The starting design is a nanobody that sits against the strands of bacterial thiazole synthase, or possibly a single domain of it, mainly through its CDR2 loop.

Target: MSETETHSVTVNGEHRRVAAGTTVAGLVGELGLDPARVAVERNLEIVPRSTLAQVLVEDGDDYEVVHFVGGG

Starting nanobody: EVQLVESGGGLVQPGGSLRLSCAASGFTSSRAPLGWFRQAPGQEREFVAWIFWRSGNAYYSDSAKGRFTISRDNAKNTVYLQMNSLKPEDTGVYFCAKMNDWLSDDPEDISWGQGTQVTVSS

Predicted structure:
């Protein structure tokens, strides 16, 4: 099996590994969430929703993600 | 256990202002965001605003942008919603909400307050 380059990040205080080249939208999808329905902070800075698919996850990033819960 | 107590609701004329407060207790870490939802009669609860506790950054619904401001006082574990330019369509019960530490799309993973009534009527 190939060894895939990965990044180590923190999401809502818990460690997680993701493949290198993963976008922030991709990370949100791996959490089981819809990128269109979340607010994301990367290293205490807002990631505008329109840029989630373009911003790459970097090793050591600290994410806080909140889902806009208003319906099931 | 998390407890959220809202206050500041009331009756106000269109164009008026109210400031809602939510006193939060029962948690030792302020990692997850706090926020406000509202529910008009016969409607589902609607997102109004979140504030990220560590950063202080806020997110708003389209209906709240430009008229409402969410803020926090870390020393008092209190979140505020300043509501300006109120309209009759803003009428409803306003609930304070705290997301649990891990994100979930299940409403049972949100801690809710009891709500405070806001009525905008001439």
């Amino acid at each position: 099996m190939s060894e895939t380059e990965t990044h180590s990040v923190t999401v809502n205080g818990e460690h997680r590994r993701v493949a290198a080249g993963t976008t922030v939208a991709g990370l949100v999808g791996e959490l089981g969430l819809d990128p269109a329905r979340v607010a994301v902070e990367r290293n205490l800075e807002i990631v505008p929703r329109s840029t989630l698919a373009q911003v790459l996850v970097e090793d050591g990033d600290d994410y806080e993600v909140v889902h806009f819960v208003g319906g099931g | 256990e998390v407890q959220l107590v809202e206050s500041g609701g009331g009756l106000v004329q269109p164009g008026g202002s109210l400031r809602l407060s939510c006193a939060a207790s029962g948690f030792t870490s302020s990692r997850a965001p706090l926020g406000w939802f509202r529910q008009a009669p016969g409607q589902e609860r609607e997102f109004v605003a979140w504030i990220f506790w560590r950063s202080g950054n806020a997110y708003y619904s389209d209906s709240a942008k430009g008229r409402f401001t969410i803020s926090r006082d870390n020393a008092k574990n209190t979140v505020y919603l300043q509501m300006n330019s109120l309209k009759p369509e803003d009428t409803g019960v306003y609930f304070c909400a705290k997301m649990n530490d891990w994100l979930s799309d299940d409403p049972e993973d949100i801690s809710w307050g009891q709500g405070t009534q806001v009525t905008v009527s001439s």

Numbering is sequential along each chain, not by an antibody scheme. In the binder's CDR2, Trp50, Phe52 and Tyr59 cover a hydrophobic patch comprising target Ala39, Ile46, Val66 and Phe68. Binder Ser55 and Asn57 hydrogen-bond to target Glu41, and binder Arg54 forms a salt bridge with target Asp62. CDR1 rests on target Val66, the framework meets target Phe68 and Val69, and CDR3 reaches target Leu31, Leu33, Val65 and His67.

All structures and binding effects here come from computation and would take experiments to confirm.

## Step 1: Positions 55 and 107

Changing binder Ser55 to His and Pro107 to Met is expected to hurt, so the starting design remains the running best. Ser55 hydrogen-bonds to target Glu41, while Pro107 in CDR3 only grazes target Val69. Histidine may fit poorly where a small hydroxyl serves, but the variant cannot be placed reliably enough to tell.

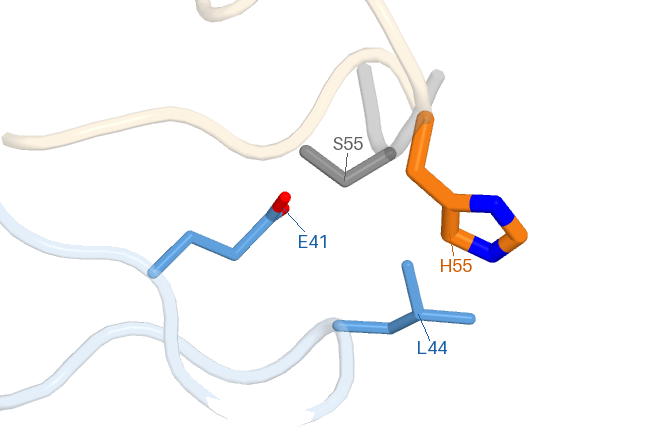
Binder Ser55 to His, with the old side chain gray, the new one orange, and target Glu41 and Leu44 blue. Dashes in these pictures mark polar contacts in a single prediction; the text follows the consensus of the predictions, so the two can differ.

## Step 2: Positions 31 and 33

Binder Arg31 to Thr and Pro33 to Ile, both in CDR1, leave predicted binding about level and are not kept. Threonine, like arginine, only brushes target Gly13 and Glu64. Isoleucine takes over proline's nonpolar contact with target Val66, which may explain why so little changes.

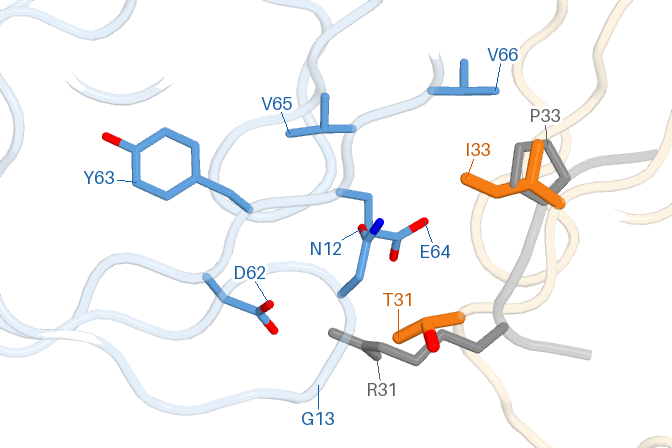
Binder Arg31 to Thr and Pro33 to Ile near target Asn12, Gly13, Glu64 and Val66.

## Step 3: Positions 52 and 103

Binder Phe52 to Tyr with Leu103 to Phe gives a predicted loss and is dropped. Phe52 lies against target Ala39, Glu41, Glu64 and Val66, and Leu103 in CDR3 against target Leu33 and Val65. Both replacements add bulk, so crowding is plausible, though there is no dependable pose to show it.

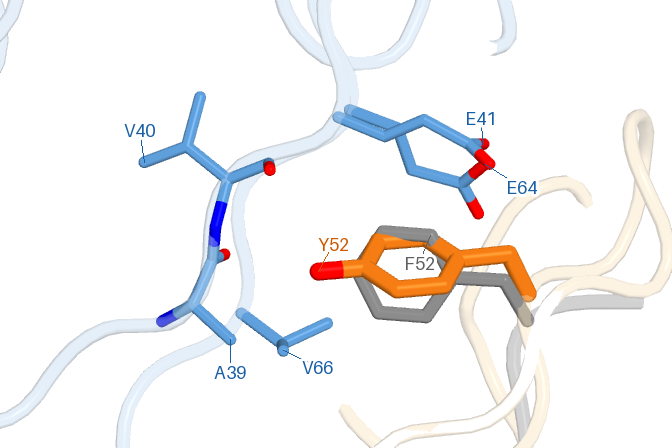
Binder Phe52 to Tyr among target Ala39, Glu41, Glu64 and Val66.

## Step 4: Positions 57 and 59

No appreciable change is predicted for binder Asn57 to Phe and Tyr59 to Phe, and neither is retained. Position 57 trades its hydrogen bond to target Glu41 for contact with target Ile46. Position 59 keeps target Ala39 and Ile46 but leaves Phe68. Added hydrophobic packing may offset what is lost.

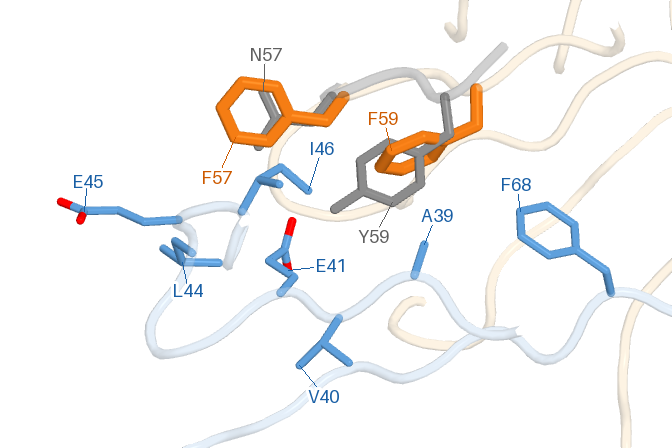
Binder Asn57 to Phe and Tyr59 to Phe beside target Ala39, Glu41, Ile46 and Phe68.

## Step 5: Positions 31 and 54

Binder Arg31 to Ser and Arg54 to Gly are predicted to be roughly neutral, so the running best stands. Ser31 makes no lasting contact. Gly54 gives up the salt bridge to target Asp62 but bonds through its backbone to target Glu64, suggesting that the charge pair can be compensated for in this pose.

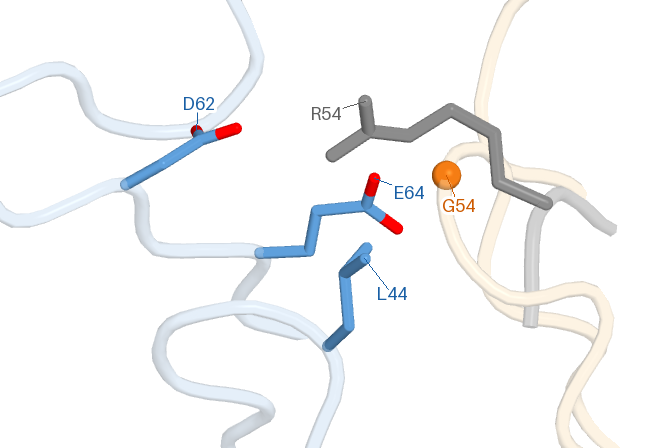
Binder Arg54 to Gly near target Leu44, Asp62 and Glu64.

## Step 6: Positions 50 and 103

With binder Trp50 to Tyr and Leu103 to Tyr, expected binding hardly moves, and the pair is set aside. Tyr50 preserves the aromatic contact with target Val66 and Phe68 and adds a hydrogen bond to target Glu64. Tyr103 loses leucine's packing and merely skims target Leu31 and Leu33. The effects may cancel.

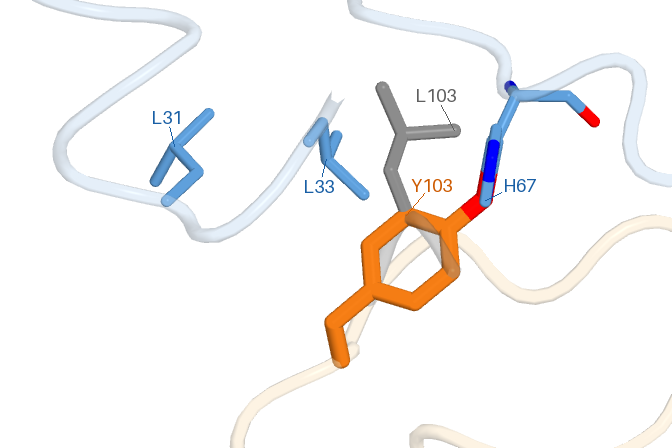
Binder Leu103 to Tyr near target Leu31, Leu33 and His67, with the old binder laid onto the new pose.

## Step 7: Positions 54 and 110

Binder Arg54 to Lys with Ile110 to Gly is expected to help and becomes the running best. Lysine keeps the salt bridge to target Asp62 and adds a backbone hydrogen bond to target Glu64. In CDR3, Gly110 gives up a faint contact with target Val69.

The pose shifts, bringing binder Pro33 against target Asn12 and Glu64 and letting binder Trp50 hydrogen-bond to the backbone of target His67. This reseating may underlie the gain, but either edit could cause it.

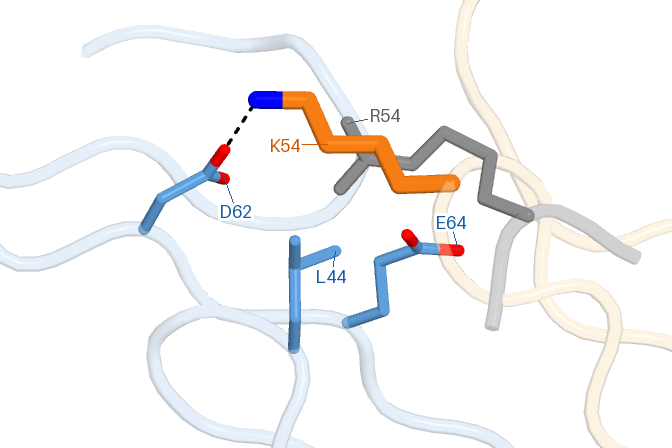
Binder Arg54 to Lys beside target Leu44, Asp62 and Glu64.

## Step 8: Positions 33 and 54

A predicted loss follows binder Pro33 to Ile and Lys54 to Arg, which are discarded. Ile33 holds target Val66 but loses Asn12 and Glu64. Binder Arg54 and Arg31 both form salt bridges with target Asp62 and Glu64, yet hydrogen bonds disappear between the binder's backbone and target Glu64, and between binder Trp50 and target His67. Extra charge pairs apparently do not make up for them.

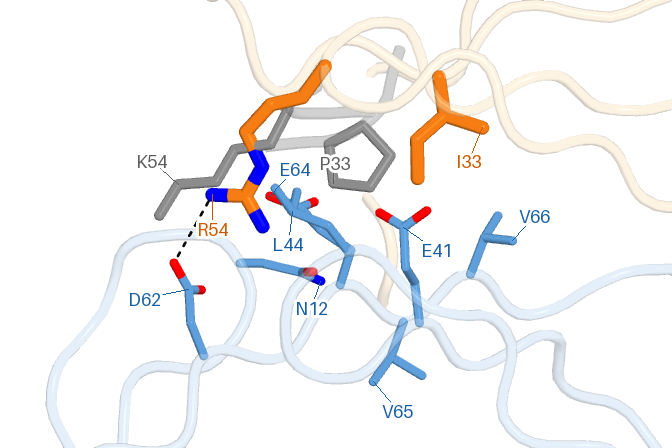
Binder Pro33 to Ile and Lys54 to Arg near target Asn12, Asp62, Glu64 and Val66.

## Step 9: Positions 33 and 54

Binder Pro33 to Met and Lys54 to Leu are expected to hurt badly and are not carried forward. They replace a rigid ring against target Asn12, Glu64 and Val66 and remove the positive charge facing target Asp62. Either could matter, but the new contacts are too uncertain to read.

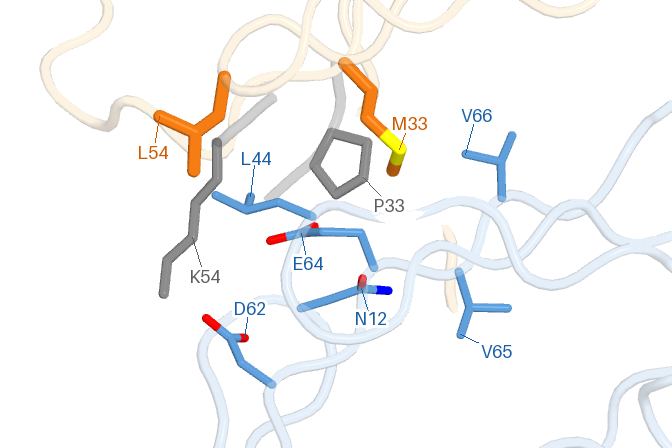
Binder Pro33 to Met and Lys54 to Leu near target Asn12, Leu44, Asp62 and Val66.

## Step 10: Positions 33 and 52

Binder Pro33 to Gln with Phe52 to Asp brings a large predicted loss and is rejected. Both original residues touch target Val66, and Phe52 also meets target Glu41 and Glu64. No trustworthy pose emerges, but aspartate would plausibly sacrifice hydrophobic contact while being repelled by those glutamates.

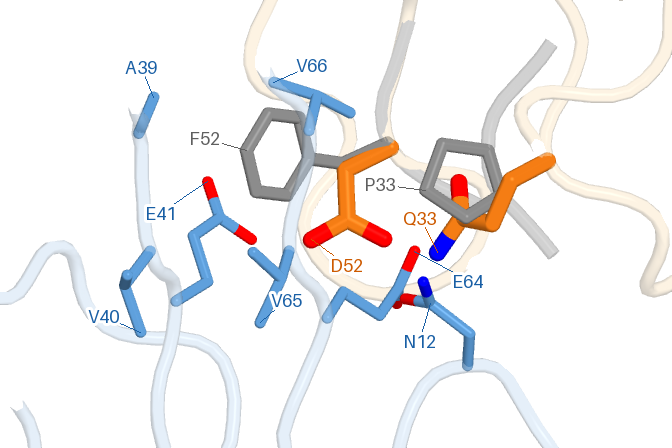
Binder Pro33 to Gln and Phe52 to Asp near target Glu41, Glu64 and Val66, with the variant laid onto the earlier pose.

## Step 11: Positions 59 and 99

Editing binder Tyr59 to Phe and Met99 to Trp is expected to hurt, leaving the running best unchanged. Phe59 still touches target Ala39 and Phe68. Trp99 in CDR3 keeps target Val66 but exchanges Val65 and His67 for Asn12, and binder Pro33 loses its packing as the pose moves. Since Phe59 was tolerated in the step 4 pair, the bulky tryptophan is the likelier cause.

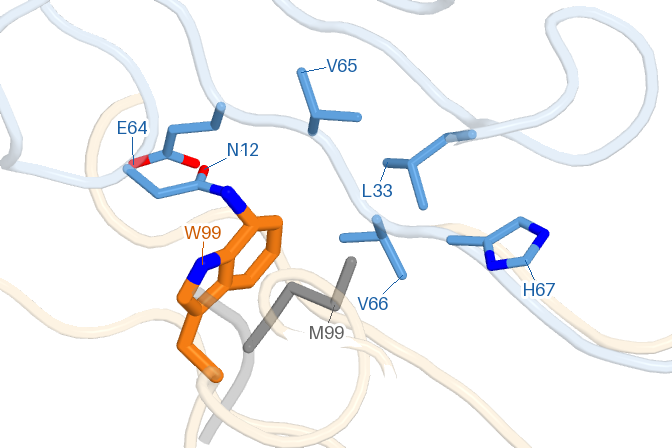
Binder Met99 to Trp among target Asn12, Val65, Val66 and His67.

## Step 12: Positions 52 and 54

Binder Phe52 to Leu and Lys54 to Arg yield a predicted gain, and both join the running best. The smaller Leu52 stays against target Glu41 and Glu64 while releasing Ala39 and Val66, and Arg54 reproduces lysine's contacts. New hydrogen bonds link the backbone of binder Ser55 to target Glu64, and binder Tyr59 to target Glu41. Leucine may let CDR2 settle against these acids, although its effect is not isolated.

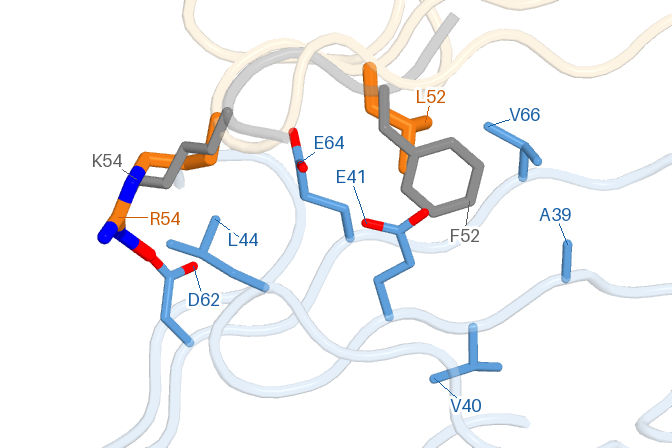
Binder Phe52 to Leu and Lys54 to Arg beside target Glu41, Asp62, Glu64 and Val66.

## Step 13: Positions 99 and 102

Together, binder Met99 to Pro and Trp102 to Leu are expected to help, and they are carried forward. Trp102 has no stable contact in the running best, whereas Leu102 nestles against target Leu31 and Gly32, with a hydrogen bond between its backbone and that of Leu31.

Pro99 retains only a light touch on methionine's partners, target Val66 and His67, but binder Asn100 now packs against His67 and makes a backbone hydrogen bond to it. Proline may hold CDR3 in a shape that suits its neighbors.

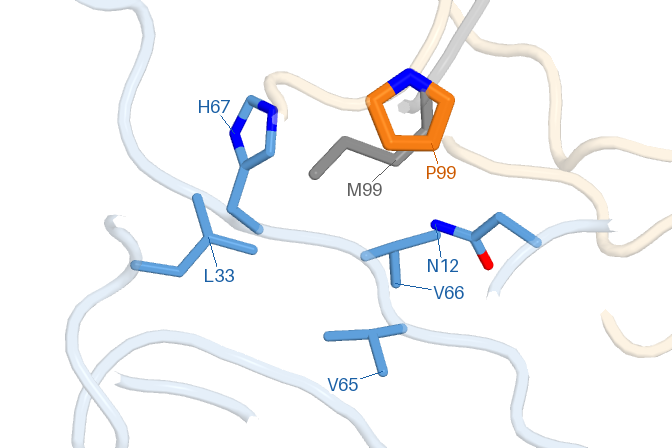
Binder Met99 to Pro near target Asn12, Val65, Val66 and His67.

## Step 14: Positions 33 and 54

For binder Pro33 to Leu and Arg54 to Ser, the predicted loss is large, and neither is kept. The new leucine scarcely reaches target Val66 and loses Asn12. Serine hydrogen-bonds to target Glu64 but cannot form the salt bridge with Asp62. The binder shifts and its Trp50 leaves target Val66 and His67, suggesting that the disruption spreads to the center of the interface.

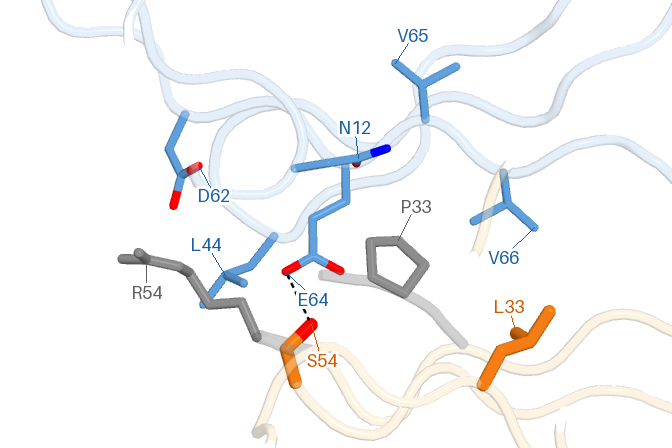
Binder Pro33 to Leu and Arg54 to Ser near target Asn12, Asp62, Glu64 and Val66.

## Step 15: Positions 52 and 102

Returning binder Leu52 to Phe and Leu102 to Trp is expected to hurt greatly, so both leucines stay. Phe52 keeps leucine's contacts and adds target Ala39. Trp102 moves to target Leu33, losing the backbone bond with target Leu31. In the altered pose, binder Pro33 loses its packing and binder Trp50 its bond to target His67. The larger rings may no longer suit a binder carrying Pro99.

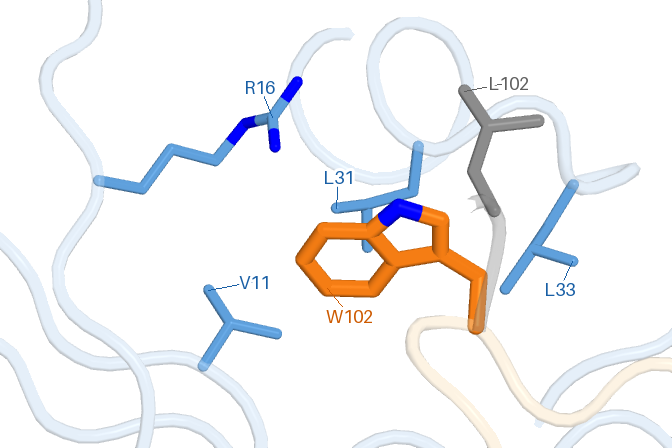
Binder Leu102 to Trp near target Arg16, Leu31 and Leu33, with the old binder laid onto the new pose.

## Step 16: Positions 52 and 102

Binder Leu52 to Ile with Leu102 to Tyr produces a large predicted loss and is dropped. Ile52 touches the same target residues as leucine, while Tyr102 abandons target Leu31 and Gly32 for Asn12 and Glu14. The pose shifts, and binder Trp53 loses its backbone bond to target Glu64. The contacts point toward position 102, though isoleucine's different branching may contribute.

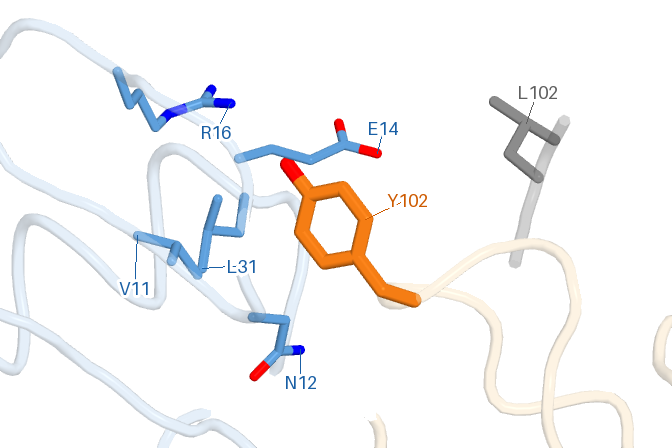
Binder Leu102 to Tyr near target Asn12, Glu14 and Leu31, with the old binder laid onto the new pose.

## Step 17: Positions 54 and 99

Binder Arg54 to Tyr and Pro99 to Tyr are expected to hurt, and the running best holds. Tyr54 keeps the backbone bond to target Glu64 but forfeits the salt bridge with Asp62. Tyr99 packs against target Val66 and His67 and hydrogen-bonds to the latter, yet the pose moves and binder Asn100 loses that histidine. More contact at position 99 may come at its neighbor's expense.

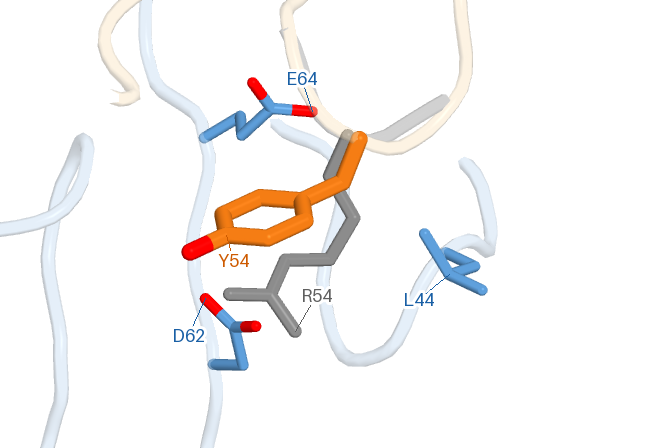
Binder Arg54 to Tyr beside target Leu44, Asp62 and Glu64.

## What the target wants

The best design overall comes from step 13 and is predicted to bind far better than the start, with moderate confidence in its modelled interface. It carries Phe52 to Leu, Met99 to Pro, Trp102 to Leu and Ile110 to Gly.

Final nanobody: EVQLVESGGGLVQPGGSLRLSCAASGFTSSRAPLGWFRQAPGQEREFVAWILWRSGNAYYSDSAKGRFTISRDNAKNTVYLQMNSLKPEDTGVYFCAKPNDLLSDDPEDGSWGQGTQVTVSS

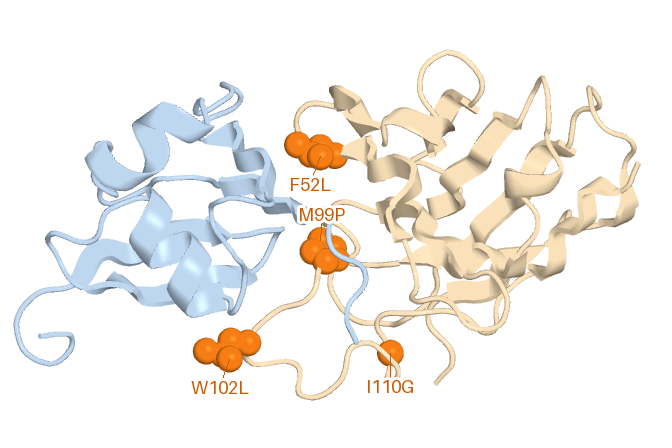
The final complex, with the target pale blue, the binder pale orange, and side chains that differ from the start as orange spheres.

The predictions favor a hydrophobic center bordered by hydrogen bonds. Binder aromatics Phe37, Phe47, Trp50 and Tyr59 cover the target stretch from Val66 to Gly70. Polar groups on binder Ser55, Asn57 and Tyr59 engage target Glu41, while the backbone of binder positions 53 to 55 holds target Glu64. Arginine or lysine at binder position 54 suits target Asp62, although glycine was tolerated in the starting design.

Elsewhere on the binder, they favor compact nonpolar side chains: proline at 33 against target Asn12 and Val66, leucine at 52, proline at 99, and leucine at 102, where the backbone pairs with target Leu31.

They disfavor aspartate at 52, large aromatics at 99 and, once this pose is established, aromatics at 102 or replacement of Pro33. Every step pairs two edits, so these individual preferences are inferences. Across the later steps, added bulk or extra salt bridges are not expected to help when they cost the backbone hydrogen bonds that seat the loops.